# Fitting a minibinder to a family 2 glycosyl transferase

This site on a family 2 glycosyl transferase from Psychroserpens poses a mixed chemical problem. Aromatic and aliphatic groups lie among lysines and an arginine, beside a strand with backbone hydrogen bonds to offer. A binder has to cover the greasy parts without leaving polar groups stranded. All structures and binding effects here are computed predictions, not measurements.

The target sequence: MRIGIIIIFHNDEKKINTNSFIKYCNKTERIEFCLVNNHSKDDTYFVLKEIKAQCNNVSVVNIKKFKADNQAIKAGARYMFNHTNFNHIGYISMSILNKTNGVLMTLLETINKNQNAIATYNAMVLSSREVKQTMFQKLFSVIDHLTQLNLENQYIESRLSGKY

The starting design, a 77-residue minibinder: EYYLDERTAAIRDPDGRVLARFANVEDAREALYLLGFEPDEDVEVLGPDGPETPETQRANRERNRRRLEEYLARQRQ

This is the structural model for those sequences.
Amino acid sequence: MRIGIIIIFHNDEKKINTNSFIKYCNKTERIEFCLVNNHSKDDTYFVLKEIKAQCNNVSVVNIKKFKADNQAIKAGARYMFNHTNFNHIGYISMSILNKTNGVLMTLLETINKNQNAIATYNAMVLSSREVKQTMFQKLFSVIDHLTQLNLENQYIESRLSGKY
Amino acid sequence: EYYLDERTAAIRDPDGRVLARFANVEDAREALYLLGFEPDEDVEVLGPDGPETPETQRANRERNRRRLEEYLARQRQ
Repeated sequence: MRIGIIIIFHNDEKKINTNSFIKYCNKTERIEFCLVNNHSKDDTYFVLKEIKAQCNNVSVVNIKKFKADNQAIKAGARYMFNHTNFNHIGYISMSILNKTNGVLMTLLETINKNQNAIATYNAMVLSSREVKQTMFQKLFSVIDHLTQLNLENQYIESRLSGKY
Repeated sequence: EYYLDERTAAIRDPDGRVLARFANVEDAREALYLLGFEPDEDVEVLGPDGPETPETQRANRERNRRRLEEYLARQRQ
């Protein structure tokens, strides 16, 4: 079973802990990451390339003219479809994660701990759909799947703690 | 090699044979894009072995011919 995860970044250099990201990527070889730099003006692209250099399951897609989220996800999906047969392809938008007070590094740990549950749920969703789906429509939102699995509180900062 | 015939919303092989028809041109273009049959000048890929070359892209497209046929077979089921 192989899982592809697309992550869309735009001006997110401060949301990425490079060493922690590398540690997570090297812990799970069943997941391949496609890190998409959506025309960032800060050091995001440089950070993503550093992560790729230290991980054998990471690739980087660089977008040279800003794309809407959906189009940036398609650029990542194109990489996924062209390089390996994945059983499941999911995507994460940093803009959405940031709006929900989610923490990227905690989200990655949540995915790592729940790989089988995510894959099982996605297989059920794909098999239950009544209409034919395009290749792109078969991708899943990681955040939405974690919400349906009742796991969103594992990566969202608690307001009661008041920290970070 | 494969191309979009906008008149019929179809993907054709180099001999003009219809490989697939779609409900609309946008779905056909999306499939060609996702399978790497159309270039995207605004996007560059740093794969596991470094920047992708035209040779690597050609090899990927040939492999994806079989994937396109499998995708379309599933759409008929």

The binder meets the target with its first two helices, its fourth strand and nearby loops. Each trial modifies the current lead, the best design so far, and is compared with it. Substitutions always refer to the binder.

## The two helices

Upon Y71F, the complex is predicted to form about as readily. Phenylalanine rests against the target's Thr134 and Met135 just as tyrosine does, so the hydroxyl on this second-helix residue seems to add little. The starting design remains the current lead.

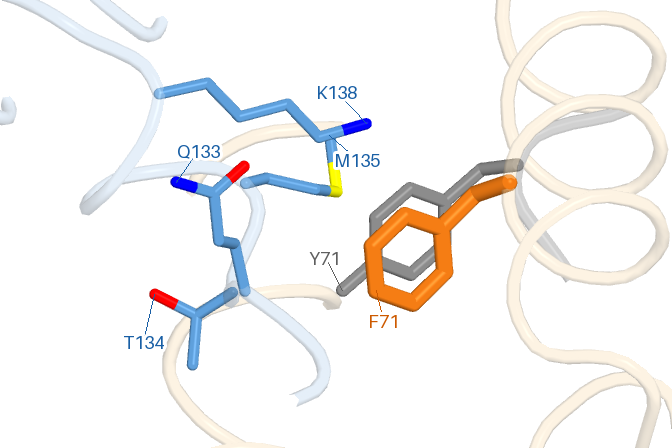
Y71F beside target Thr134 and Met135, with the old side chain gray, the new one orange and target residues blue. In every panel, a dashed line is a polar contact in that particular model; the discussion ignores those that don't recur across predictions.

With E38D+Y71D, predicted affinity falls sharply. The shorter loop residue Asp38 loses the backbone hydrogen bond to target Arg78, while Asp71 trades packing against target Met135 for a bond to its backbone. Binder Leu34 also loses target Ala77, Arg78 and Phe81. Either substitution could be responsible, and neither is kept.

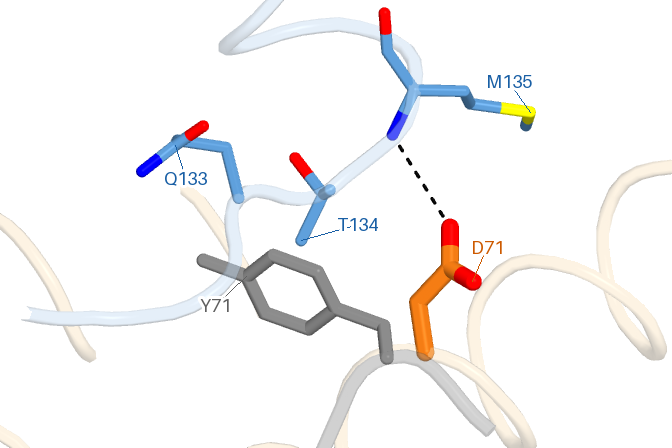
Y71D near target Thr134 and Met135, with the old binder laid onto the new pose.

Modelled binding after L34K+E52F is far worse than that of the current lead. The variant has no reliable placement on the target. Leu34, on the first helix, normally nestles among target Lys74, Ala77, Arg78, Phe81, Met135 and Phe136, where burying a charge is probably costly. However, replacing the loop's Glu52 also removes a hydrogen-bond partner for target His83.

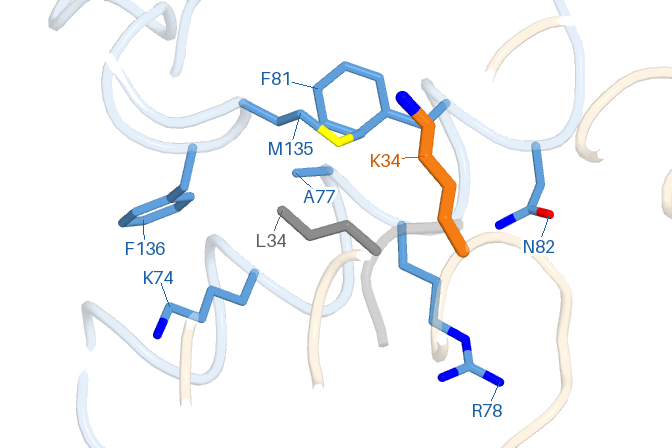
L34K among target Ala77, Phe81, Met135 and Phe136, with the variant laid onto the earlier design's pose.

## The strand edge

Upon L46I, the complex is predicted to form more readily. Isoleucine keeps the backbone pairing with target Val60 and still lies against target Lys49 and Lys52, although packing with Val60 is lost. Beta-branched residues favor strands, so it may steady this edge. L46I joins the current lead.

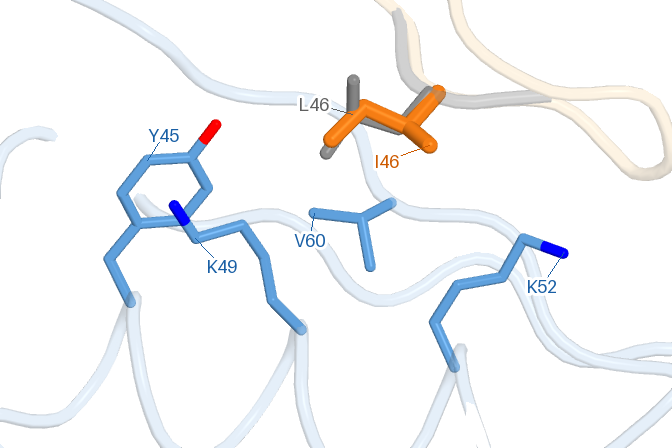
L46I beside target Lys49, Lys52 and Val60.

## Along the helical face

With D27G+Y33M, expected affinity drops steeply. Both positions sit on the first helix. Gly27 only grazes target Thr134, and Met33 keeps a backbone bond to target Arg78 but loses the tyrosine's packing against Lys74, Ala75 and Arg78. Neighboring binder Leu34 loses contacts too. The missing ring and glycine's tendency to loosen helices are both plausible causes.

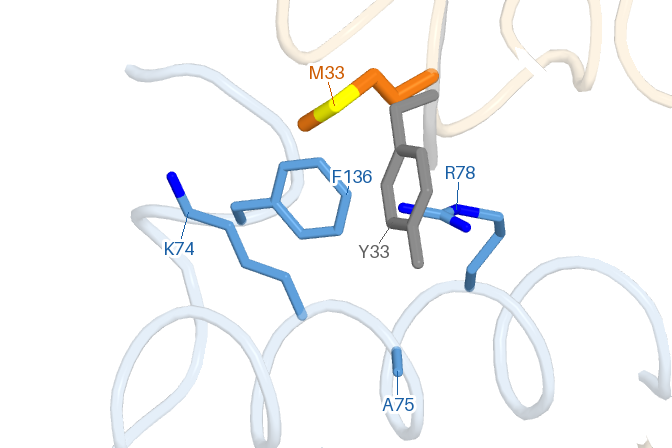
Y33M beside target Lys74, Ala75 and Arg78.

Predicted binding after A31R+Q75R is much weaker than the current lead's. In the lead, first-helix Ala31 brushes target Met135, and Gln75, near the binder's end, touches target Lys132 and makes a backbone bond to it. The variant has no dependable pose, so crowding or repulsion from the arginines remains conjecture.

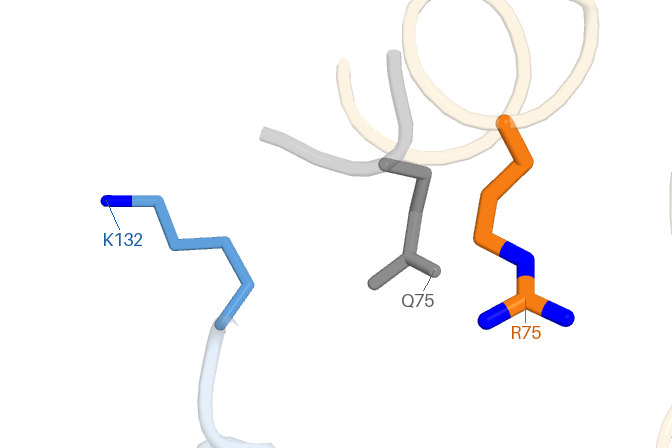
Q75R near target Lys132.

Upon N64W, the modelled complex forms about as readily. On the second helix, a hydrogen bond to target Asn82 gives way to ring packing against the same residue. The position evidently has room for bulk, but the current lead stands.

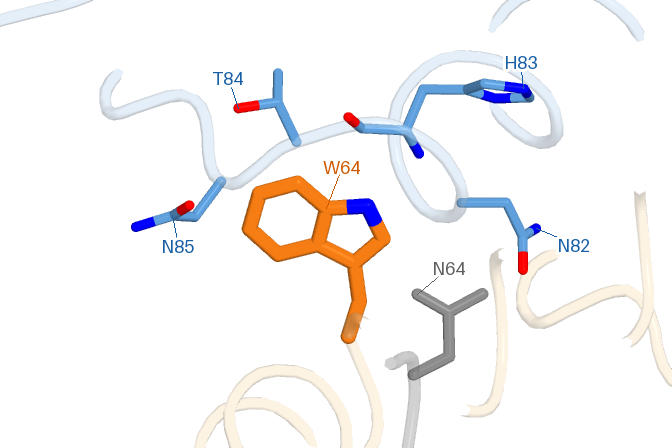
N64W near target Asn82 and His83, with the old binder laid onto the new pose.

With Y71L, predicted affinity stays roughly where it was. Leucine gives up the tyrosine's contact with target Met135 and finds no lasting replacement, suggesting that the ring contributes little. The substitution is not adopted.

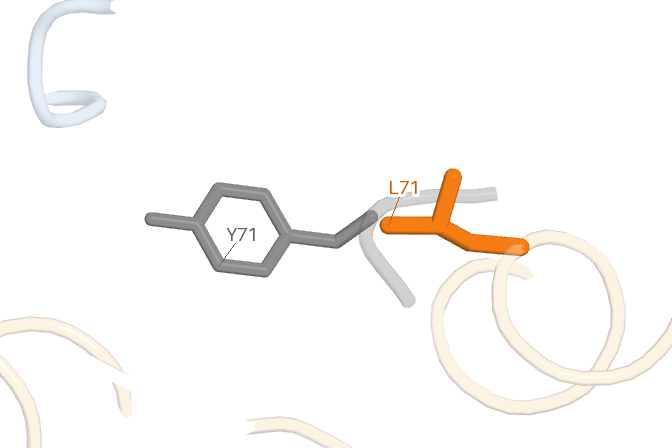
Y71L, with the old binder laid onto the new pose and no target residue close enough to draw.

Computed binding after L34Y+N64A is far poorer than that of the current lead. No trustworthy pose emerges. Tyrosine may be too large for leucine's niche by target Phe81 and Met135, while Ala64 cannot make asparagine's side-chain bond to target Asn82. Since tryptophan is tolerated at 64, position 34 is the likelier culprit, though this pair cannot prove it.

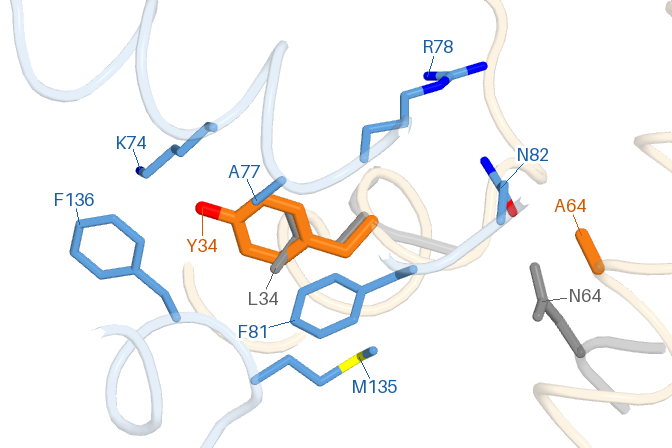
L34Y+N64A, with target Arg78, Phe81, Asn82 and Met135 among the residues drawn.

## The loops and the end of a target helix

Upon E52S+R63E, the complex is predicted to form much less readily. Ser52 drops the hydrogen bond to target His83, and second-helix Glu63 drops the one to target Asn82's backbone. Contacts along the binder's strand thin out too. The end of this target helix presents carbonyl oxygens, which probably suit arginine better than glutamate, but the two effects cannot be separated.

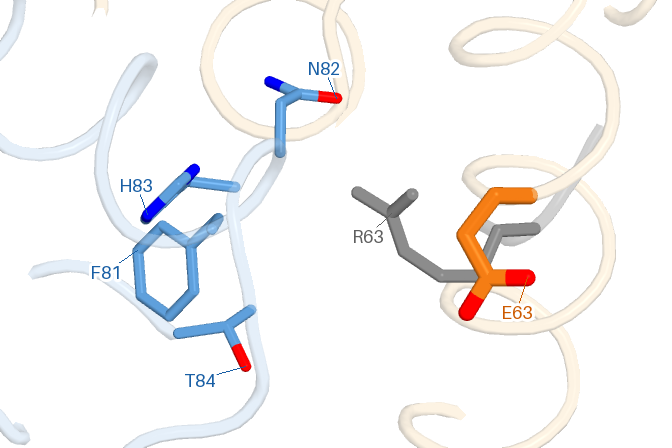
R63E near target Asn82 and His83.

With F37L+N60H, predicted affinity rises. Loop position 37 has no persistent target contact either way. On the second helix, His60 leans against target His83, whereas asparagine touched Asn82. Binder Glu52 also gains packing with target His83, although binder Glu30 loses its hold on target Thr134 and Phe136. The new ring contact is a plausible, unproven explanation, and both substitutions enter the current lead.

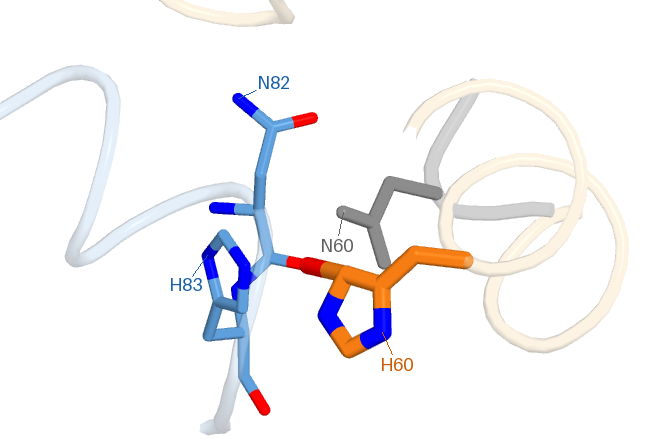
N60H beside target Asn82 and His83.

Modelled binding after P48L+Y71Q is better than that of the current lead. Just past the strand, proline only skims the target. Leu48 settles against target Glu32, Asn57 and Val58 and makes backbone hydrogen bonds with Lys52 and Tyr79. Gln71 largely lets go of target Phe81, which the tyrosine touches in this lead. Leucine's reach and freer backbone probably help, though it is never tested alone. Both are carried forward.

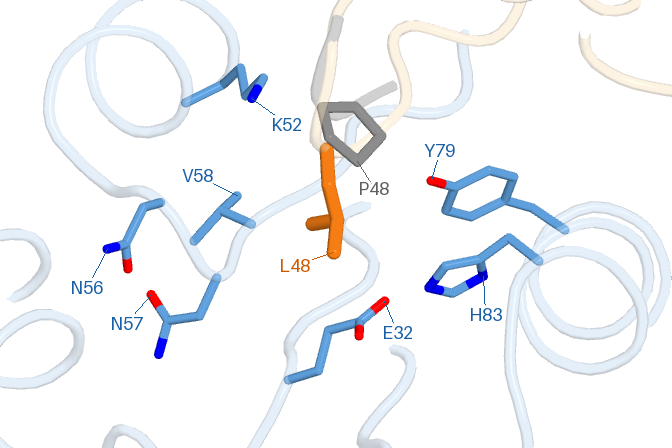
P48L among target Glu32, Lys52, Asn57, Val58 and Tyr79.

Upon N64D, the complex is predicted to form less readily, and the substitution is dropped. Binder Asn64 now bonds to the backbone of target Asn82, which aspartate scarcely reaches. Because neutral tryptophan was tolerated in an earlier lead, the trouble may be negative charge near carbonyl oxygens more than the lost bond.

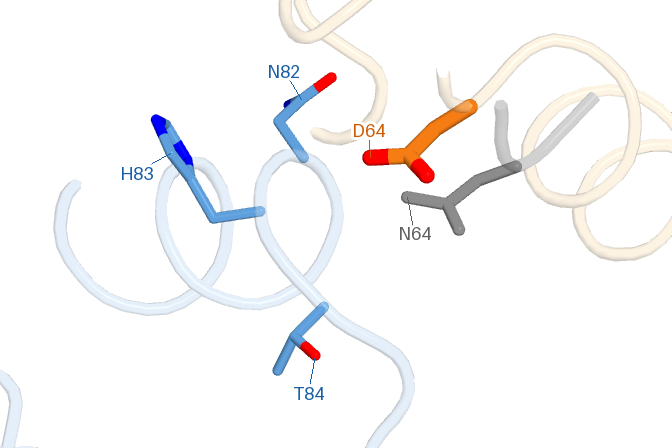
N64D near target Asn82, His83 and Thr84.

With D40F, expected affinity plunges. This loop residue exchanges a salt bridge with target Lys67 for packing against target Arg78, and adjacent binder Glu41 loses its backbone bond to target Lys64. The charge pair seems to hold the loop in a way that a ring cannot.

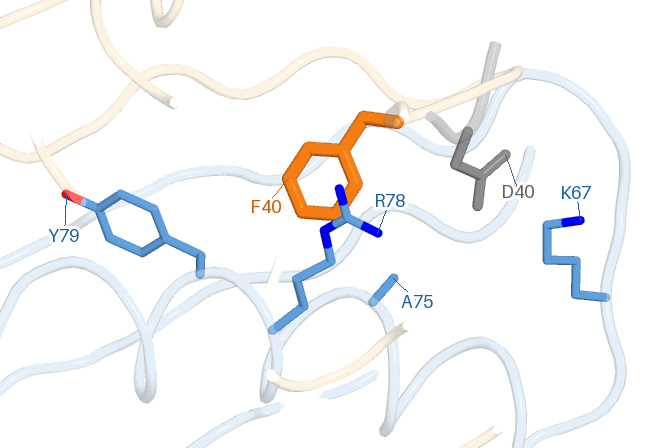
D40F near target Lys67 and Arg78.

Predicted binding after E38I+H60N is worse than that of the current lead. Ile38 preserves the backbone bond to target Arg78 but removes an acid near that positive charge. Restoring Asn60 sacrifices histidine's packing with target Asn82 and His83. This fits a useful role for His60 without isolating it.

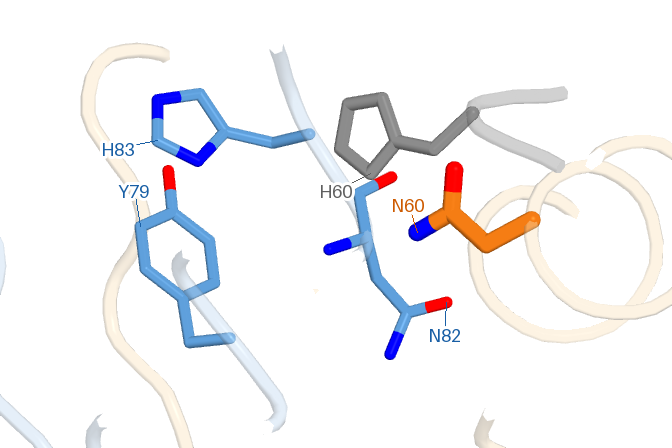
H60N near target Tyr79, Asn82 and His83.

## The strand and the first helix

Upon E44L+I46L, the modelled complex forms less readily. Backbone pairing with target Asn62 and Val60 survives, but Leu44 loses glutamate's hydrogen bond to Asn62 and its salt bridge with target Lys64. Leu46 regains packing with Val60 while undoing an earlier improvement, so both substitutions may contribute.

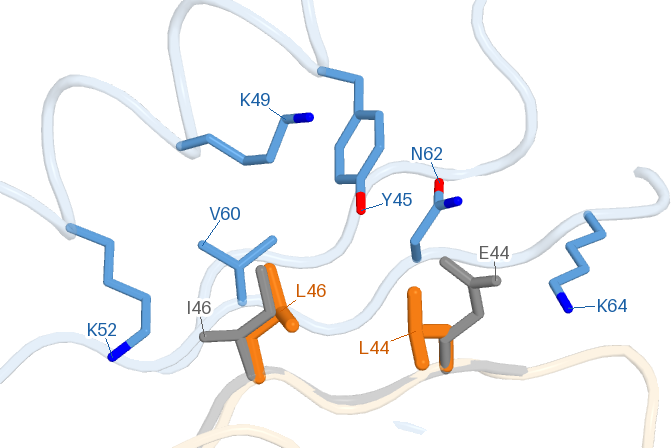
E44L+I46L alongside target Lys49, Lys52, Val60, Asn62 and Lys64.

With R29K, predicted affinity falls. Neither side chain at this first-helix position keeps in touch with the target. Elsewhere, binder His60 loses target His83 and nearby hydrogen bonds rearrange, but the contacts do not explain why. The current lead is retained.

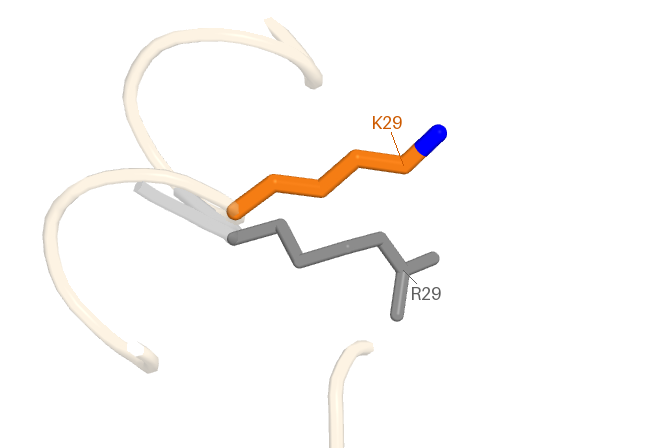
R29K, with no target residue close enough to draw.

## What this target wants from a binder

The best design carries F37L+L46I+P48L+N60H+Y71Q. It is predicted to bind far better than the start, with a confidently modelled interface.

Its sequence: EYYLDERTAAIRDPDGRVLARFANVEDAREALYLLGLEPDEDVEVIGLDGPETPETQRAHRERNRRRLEEQLARQRQ

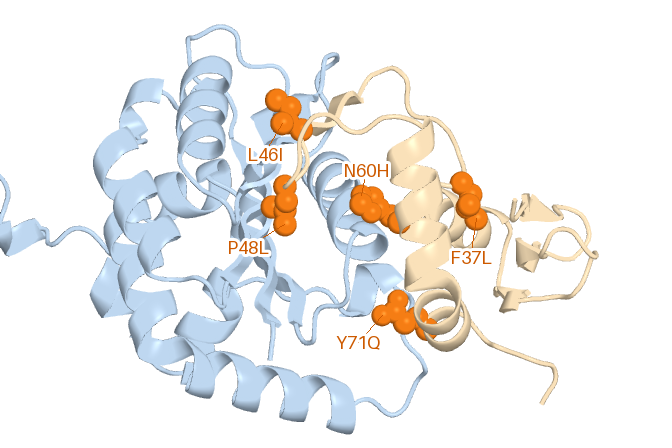
The final complex, with the target pale blue, the binder pale orange and side chains that differ from the start as orange spheres.

On the binder's first helix, the predictions favor leucine at 34 for the niche by target Phe81 and Met135, with aromatic Tyr33 beside it and acidic Glu30 facing target Lys74. Along the strand and its loops, they favor backbone pairing supported by acids at 40 and 44 for target Lys67 and Lys64, beta-branched isoleucine at 46 and probably leucine at 48. On the second helix, they lean toward histidine at 60, arginine at 63 and a neutral residue at 64, around target Asn82 and His83. Position 71 accepts several uncharged side chains.

The clearest things to avoid are phenylalanine at 40, aspartate at 64 and, for unclear reasons, lysine at 29. Paired substitutions also caution against charge or bulk at 34, losing the ring at 33, replacing the glutamates at 38 and 52, and adding arginines at 31 and 75, though their individual effects remain uncertain.